User: The target is a bacterial acyl carrier protein: MVLEKLKKIISEQFDIDEENITMDSSFQDDLNADSLDLVELIMAIEDEFDLEVDDDEVDKIKTVGDAVEYIQKTTDLE
The starting binder is a nanobody: QVQLVESGGGLAKPGGSLRLSCVATGTISRHNIMGWYRQAPGKDRELVAEITLGKFREYADSVKGRFTISRDDAKNAVYLQMSDLKSEDTAVYYCNIISFYTVRGRIRRDDYWGQGTRVTVSS

Predicted complex (target, then binder):
Amino acid sequence: MVLEKLKKIISEQFDIDEENITMDSSFQDDLNADSLDLVELIMAIEDEFDLEVDDDEVDKIKTVGDAVEYIQKTTDLE
Amino acid sequence: QVQLVESGGGLAKPGGSLRLSCVATGTISRHNIMGWYRQAPGKDRELVAEITLGKFREYADSVKGRFTISRDDAKNAVYLQMSDLKSEDTAVYYCNIISFYTVRGRIRRDDYWGQGTRVTVSS
């Protein structure tokens, strides 16, 4: 459920088909996120999952999989 | 009222170093981008470096490997460590903070600029 919701957010923001987004996709290297993209993505995640992303945890989130694991751990969602 | 106060500019020799500082007064959103731009005489203002969320950094090609941007969120401050300075780095340097908010489900932003601090690199 978390991955499916996250793929939708990423797909809409980056105009990429959901089928091309995997757990191993890197935000900077594979999705070409710039600073504006990252801010908007974090705000979209916080809104969708009703959480605040800790600045100290941001550097540990490199891939879509990292984001899924963070959201699952923080919210206890699947 | 958000105000940006820049410091650290001045005169340097080629190969020298300077550290620019910018401190914001007032309240800015935790979702922000802090950066440095520069404008040489007769040229358009150009991005030098920017930083988000404490970790993601972007640099102009002309300064990669020589300049380092950093931030201190407790102080609402952003810094530019300038090393191996060259004459082409001569410019007025401007601090910039873009602060993002959600208002009625829409992302809005406020764009703040400092007054500029002059950097001169010459023999």
Where do they meet?

Expert: The site is mostly helical, with the target's hydrophobic L36, L38, V39, I42, M43 and V58 lying among acidic E40, E46, D47, D55 and D59. All three nanobody CDR loops take part, and numbering is sequential along each chain. The structures are models, and every binding outcome is predicted from them, not measured.

User: What does K55S/T102L do to the nanobody?

Expert: Predicted affinity increases, and this variant becomes the baseline. In CDR2, K55 rests against the target's D59, whereas serine hydrogen-bonds to it. In CDR3, T102 only grazes the target's M43, while leucine lies against M43 and D47. Either replacement could account for the gain.

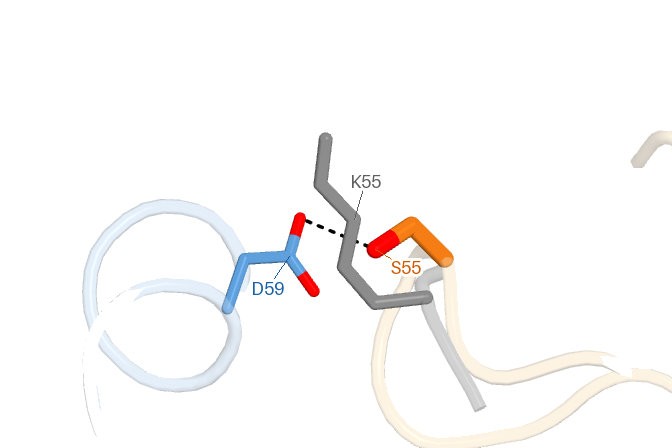
K55S beside the target's D59, with the old side chain gray, the new one orange and target residues blue. In every panel, a dashed line is a polar contact in that particular model; the text counts only contacts that most of the models share.

User: And T52I on top of that?

Expert: The modelled interaction gets much stronger, so T52I is carried forward. Both side chains touch the target's S35 from CDR2. Nearby, the binder's S55 gains a hydrogen bond to the target's D55 backbone and loses its own backbone bond to D59. A nonpolar residue may suit the edge of the hydrophobic patch, though the contacts hardly explain so large a gain.

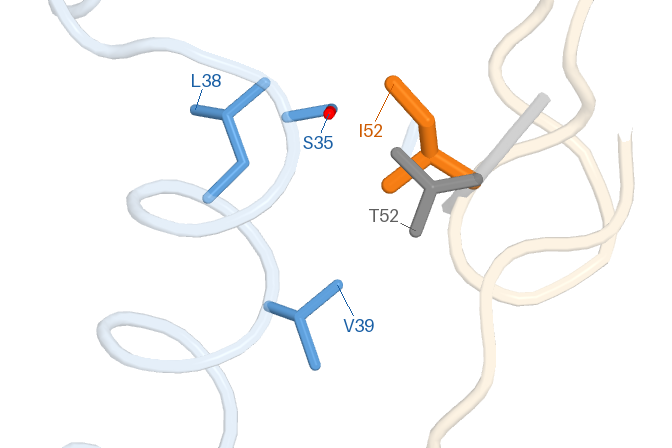
T52I with the target's S35, L38 and V39.

User: What about S55T?

Expert: Computed binding is essentially unchanged, and serine stays. Threonine gives up the hydrogen bond to the target's D55 backbone and leans on V58, suggesting that this bond is replaceable.

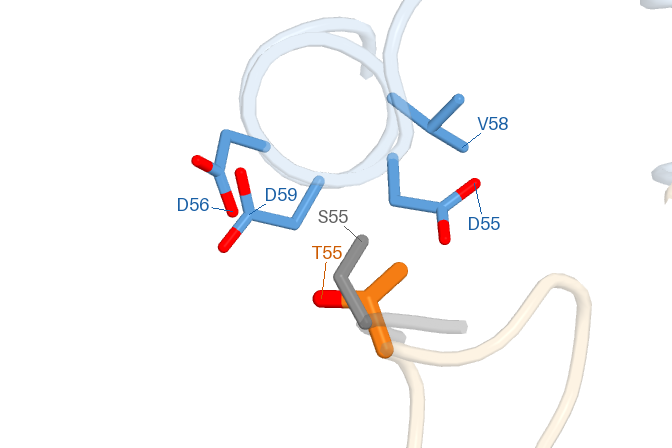
S55T with the target's D55, V58 and D59.

User: How does F100G fare?

Expert: It underperforms in silico. The CDR3 phenylalanine spreads across the target's L36, V39, E40 and M43, while glycine merely brushes M43. Removing the ring probably leaves that largely nonpolar surface uncovered.

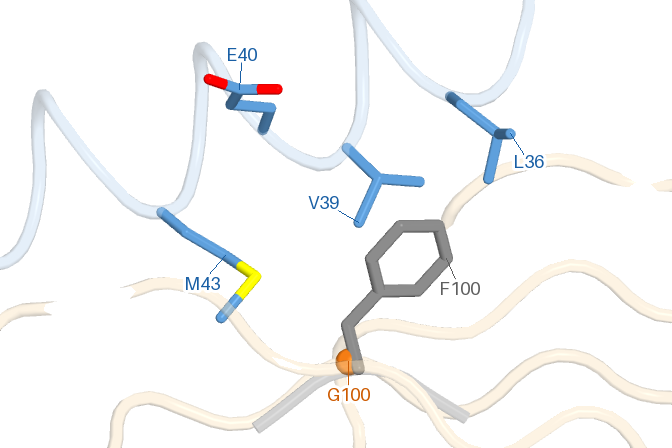
F100G with the target's L36, V39, E40 and M43.

User: What happens with H31G/L102V?

Expert: Predicted affinity decreases sharply. In CDR1, H31 sits against the target's M43 and E46 and hydrogen-bonds to E46; glycine loses that bond and keeps only faint contacts. Position 102 skims the target's M43 and D47 with either side chain. Losing histidine looks the likelier cause, but the pair cannot establish that.

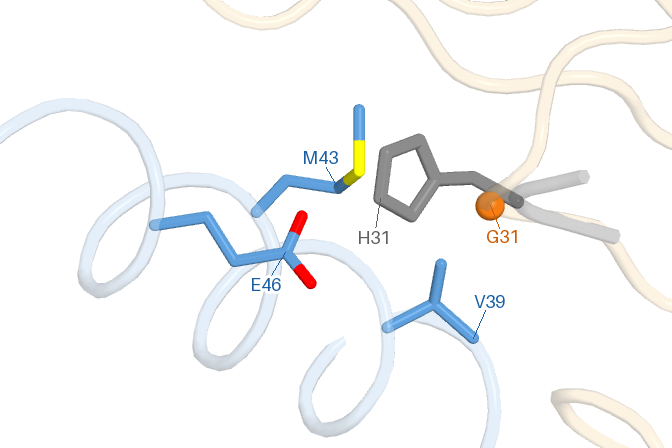
H31G with the target's V39, M43 and E46.

User: And F56I?

Expert: It is predicted to improve binding and joins the baseline. The CDR2 phenylalanine touches the target's Q28, L38 and D59, whereas isoleucine settles against V58 and D59. The binder's I52 now reaches the target's L38, so the smaller side chain may let the loop fit more snugly.

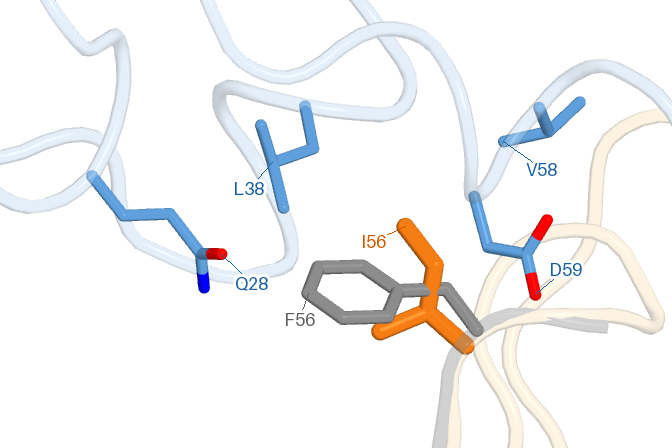
F56I with the target's Q28, L38, V58 and D59.

User: What does L53P do?

Expert: Computed binding goes down steeply. This CDR2 leucine nestles among the target's V39, I42 and V58, while proline scarcely reaches D55 and V58. The binder's S55 also loses its hydrogen bond to the target's D55 backbone. Proline probably both vacates a hydrophobic niche and distorts the loop.

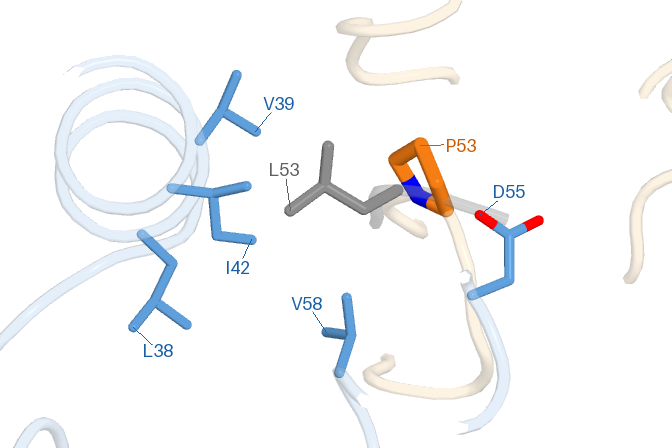
L53P with the target's V39, I42, D55 and V58.

User: How about S55N/F100I?

Expert: The modelled interaction gets much weaker. Asparagine keeps serine's hydrogen bond to the target's D55 backbone and adds contact with D59. Isoleucine still touches the target's L36, V39 and M43 but misses E40. These modest shifts do not explain the size of the drop or show which replacement causes it.

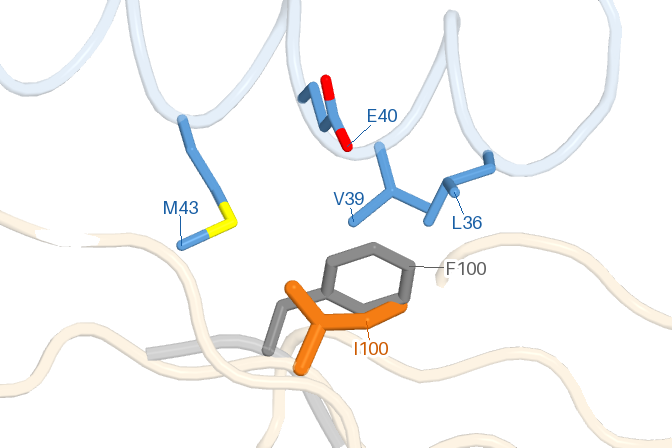
F100I with the target's L36, V39, E40 and M43.

User: And S55E?

Expert: It is predicted to impair binding. Glutamate loses the hydrogen bond to the target's D55 backbone and brings a negative charge close to D59. Since threonine sheds the same bond without penalty, repulsion is the more plausible reason.

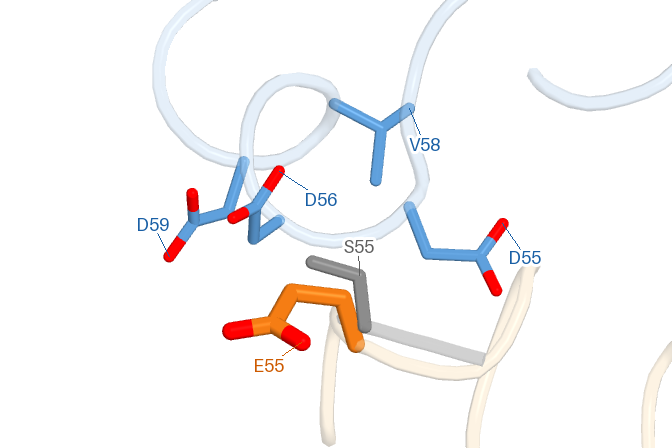
S55E with the target's D55, V58 and D59.

User: What comes of I52Y?

Expert: Predicted affinity decreases. Isoleucine touches the target's S35 and L38, while tyrosine extends over L38, V39, I42 and V58. Meanwhile the binder's L53 loses its hold on V39 and I42. The ring seems to displace a well-seated neighbor, so its longer reach brings no net benefit.

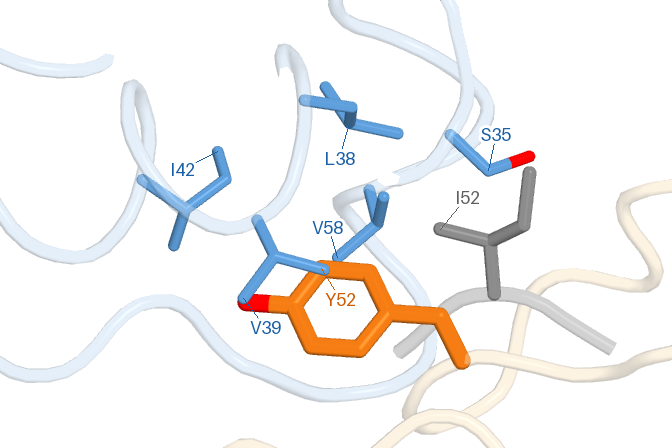
I52Y with the target's S35, L38, V39, I42 and V58.

User: What about H31I?

Expert: It underperforms in silico by a wide margin. Isoleucine retains contact with the target's M43 but cannot make histidine's hydrogen bond to E46. The salt bridge from the binder's R109 to the target's E40 also disappears. Together with the glycine variant, this suggests that position 31 needs a polar partner for E46.

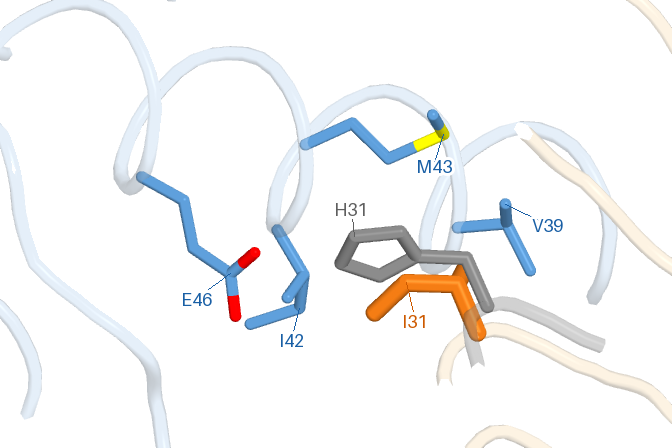
H31I with the target's M43 and E46.

User: How does E50V/F100I compare?

Expert: Computed binding goes down a long way. E50 in CDR2 has only a glancing contact with the target's S35, and valine has no lasting one. Isoleucine at 100 again misses the target's E40, and the binder's I107 comes away from M43. Both variants containing F100I fall heavily, which casts suspicion on it without isolating it.

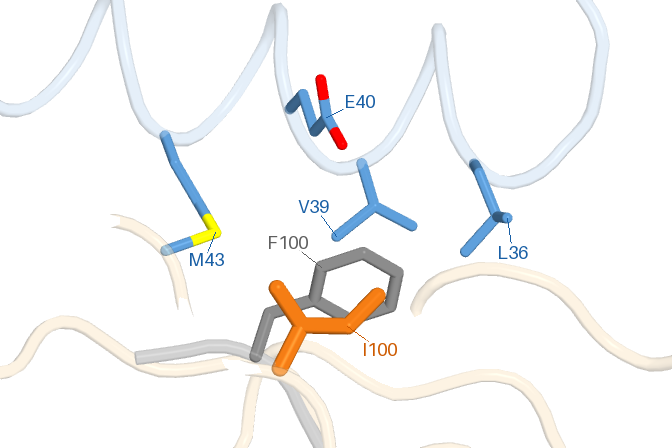
F100I with the target's L36, V39, E40 and M43.

User: And I56L/F100H?

Expert: The modelled interaction gets weaker. Leucine keeps contact with the target's D59 but loses V58. Histidine keeps the target's V39 and M43 but loses L36 and E40. Both replacements give up hydrophobic contact, so either may contribute.

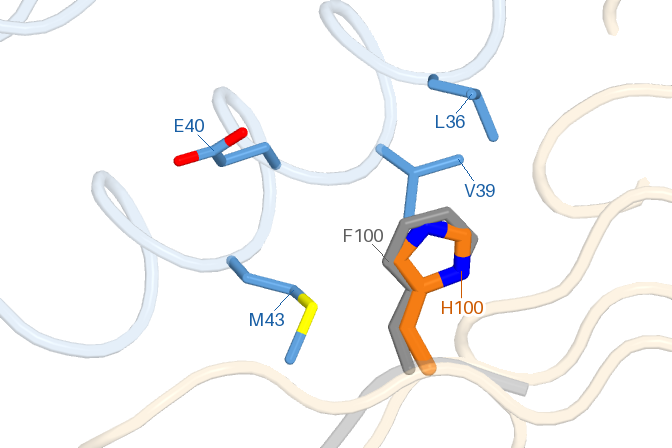
F100H with the target's L36, V39, E40 and M43.

User: What is the effect of L53G?

Expert: Predicted affinity decreases. Leucine's contacts with the target's V39, I42 and V58 give way to faint ones with V39, D55 and V58. The niche presumably goes unfilled, although the penalty is smaller than with proline.

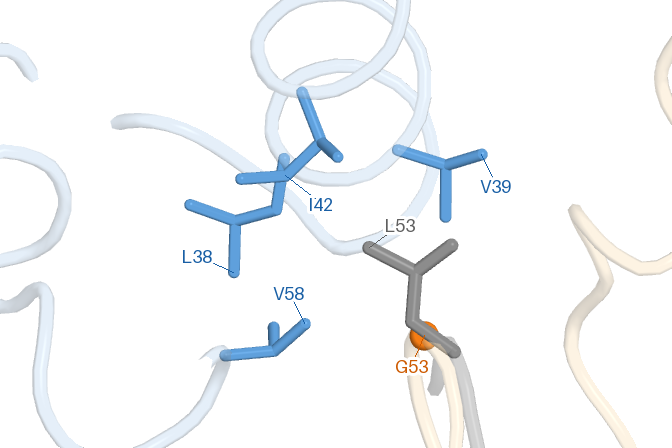
L53G with the target's V39, I42 and V58.

User: What about L102Y?

Expert: It performs about the same in silico, so leucine remains. Tyrosine turns light contacts with the target's M43 and D47 into fuller ones and hydrogen-bonds to the M43 backbone. The contacts do not reveal why this brings no gain.

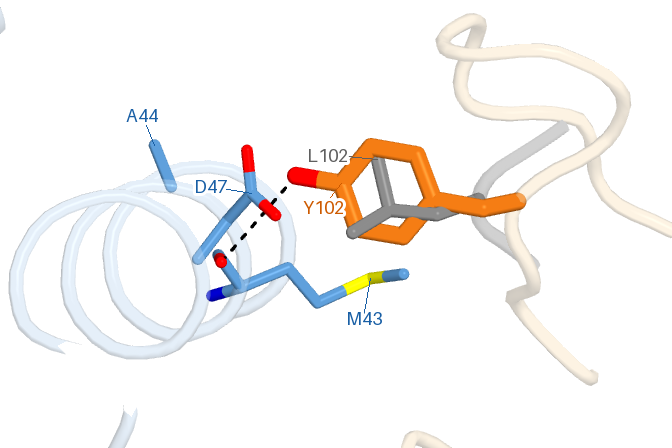
L102Y with the target's M43 and D47.

User: And Y101F?

Expert: Computed binding holds level, and the baseline keeps tyrosine. Either ring only grazes the target's M43 from CDR3, so the hydroxyl appears to contribute little.

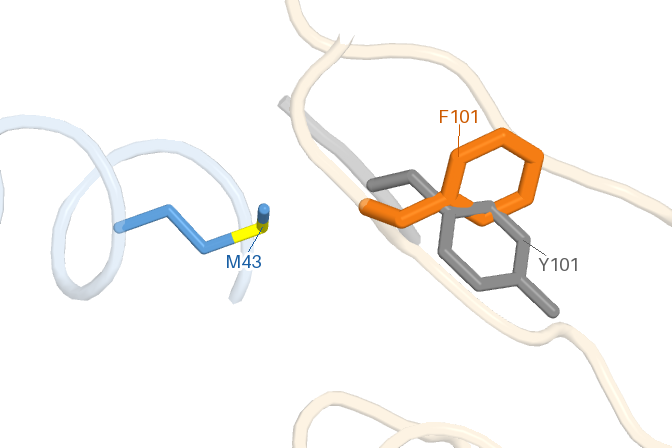
Y101F with the target's M43.

User: How does L53V fare?

Expert: It is predicted to impair binding severely. Valine still touches the target's I42 and V58 but falls short of V39. The binder's I52 and I56 also lose the target's L38 and V58, respectively. Branching close to the backbone may unsettle the loop, which could explain why valine fares worse than glycine.

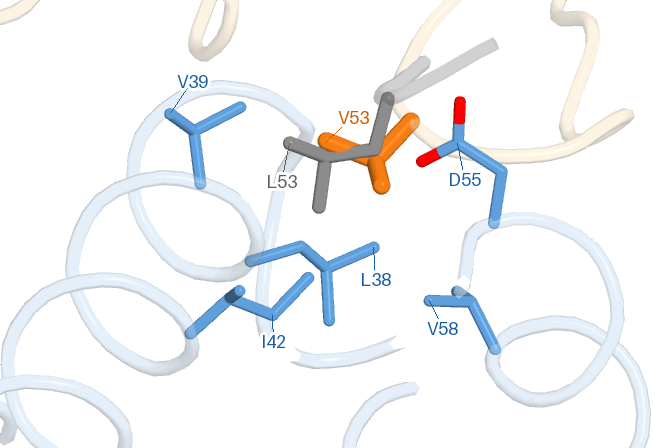
L53V with the target's V39, I42 and V58.

User: Which design comes out best overall?

Expert: The one carrying T52I/K55S/F56I/T102L, which far outperforms the start in silico and has a confidently modelled interface.

Its sequence is: QVQLVESGGGLAKPGGSLRLSCVATGTISRHNIMGWYRQAPGKDRELVAEIILGSIREYADSVKGRFTISRDDAKNAVYLQMSDLKSEDTAVYYCNIISFYLVRGRIRRDDYWGQGTRVTVSS

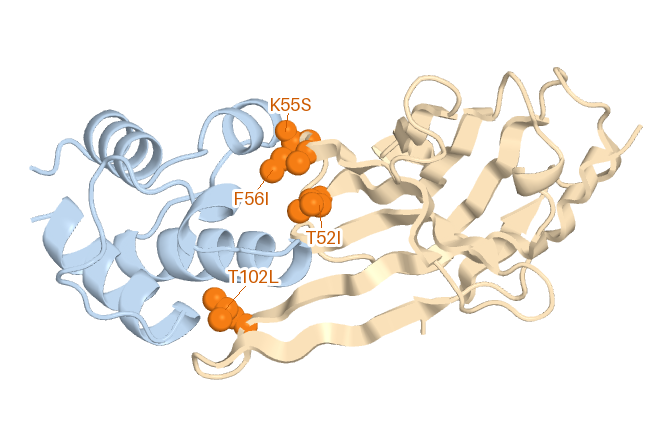
The final complex, with the target pale blue, the binder pale orange and the side chains that differ from the start as orange spheres.

User: What does this target want from a binder?

Expert: The predictions favor close-fitting hydrophobic side chains with well-placed polar partners for the surrounding acids. In the binder's CDR2, that means isoleucine at 52 against the target's S35 and L38, leucine at 53 among V39, I42 and V58, and isoleucine at 56 beside V58. Binder position 55 suits a small, neutral serine or threonine.

The predictions also favor keeping the binder's F100 across the target's L36, V39 and M43, and its H31 bonded to E46. The binder's R30 and R109 form salt bridges with the target's E46 and E40, though neither is tested by replacement. Binder positions 101 and 102 tolerate phenylalanine and tyrosine, respectively.

For predicted affinity, avoid a bulky ring at 52, a shorter side chain or proline at 53, a negative charge at 55, removal of the ring at 100, and a residue at 31 that cannot hydrogen-bond to the target's E46.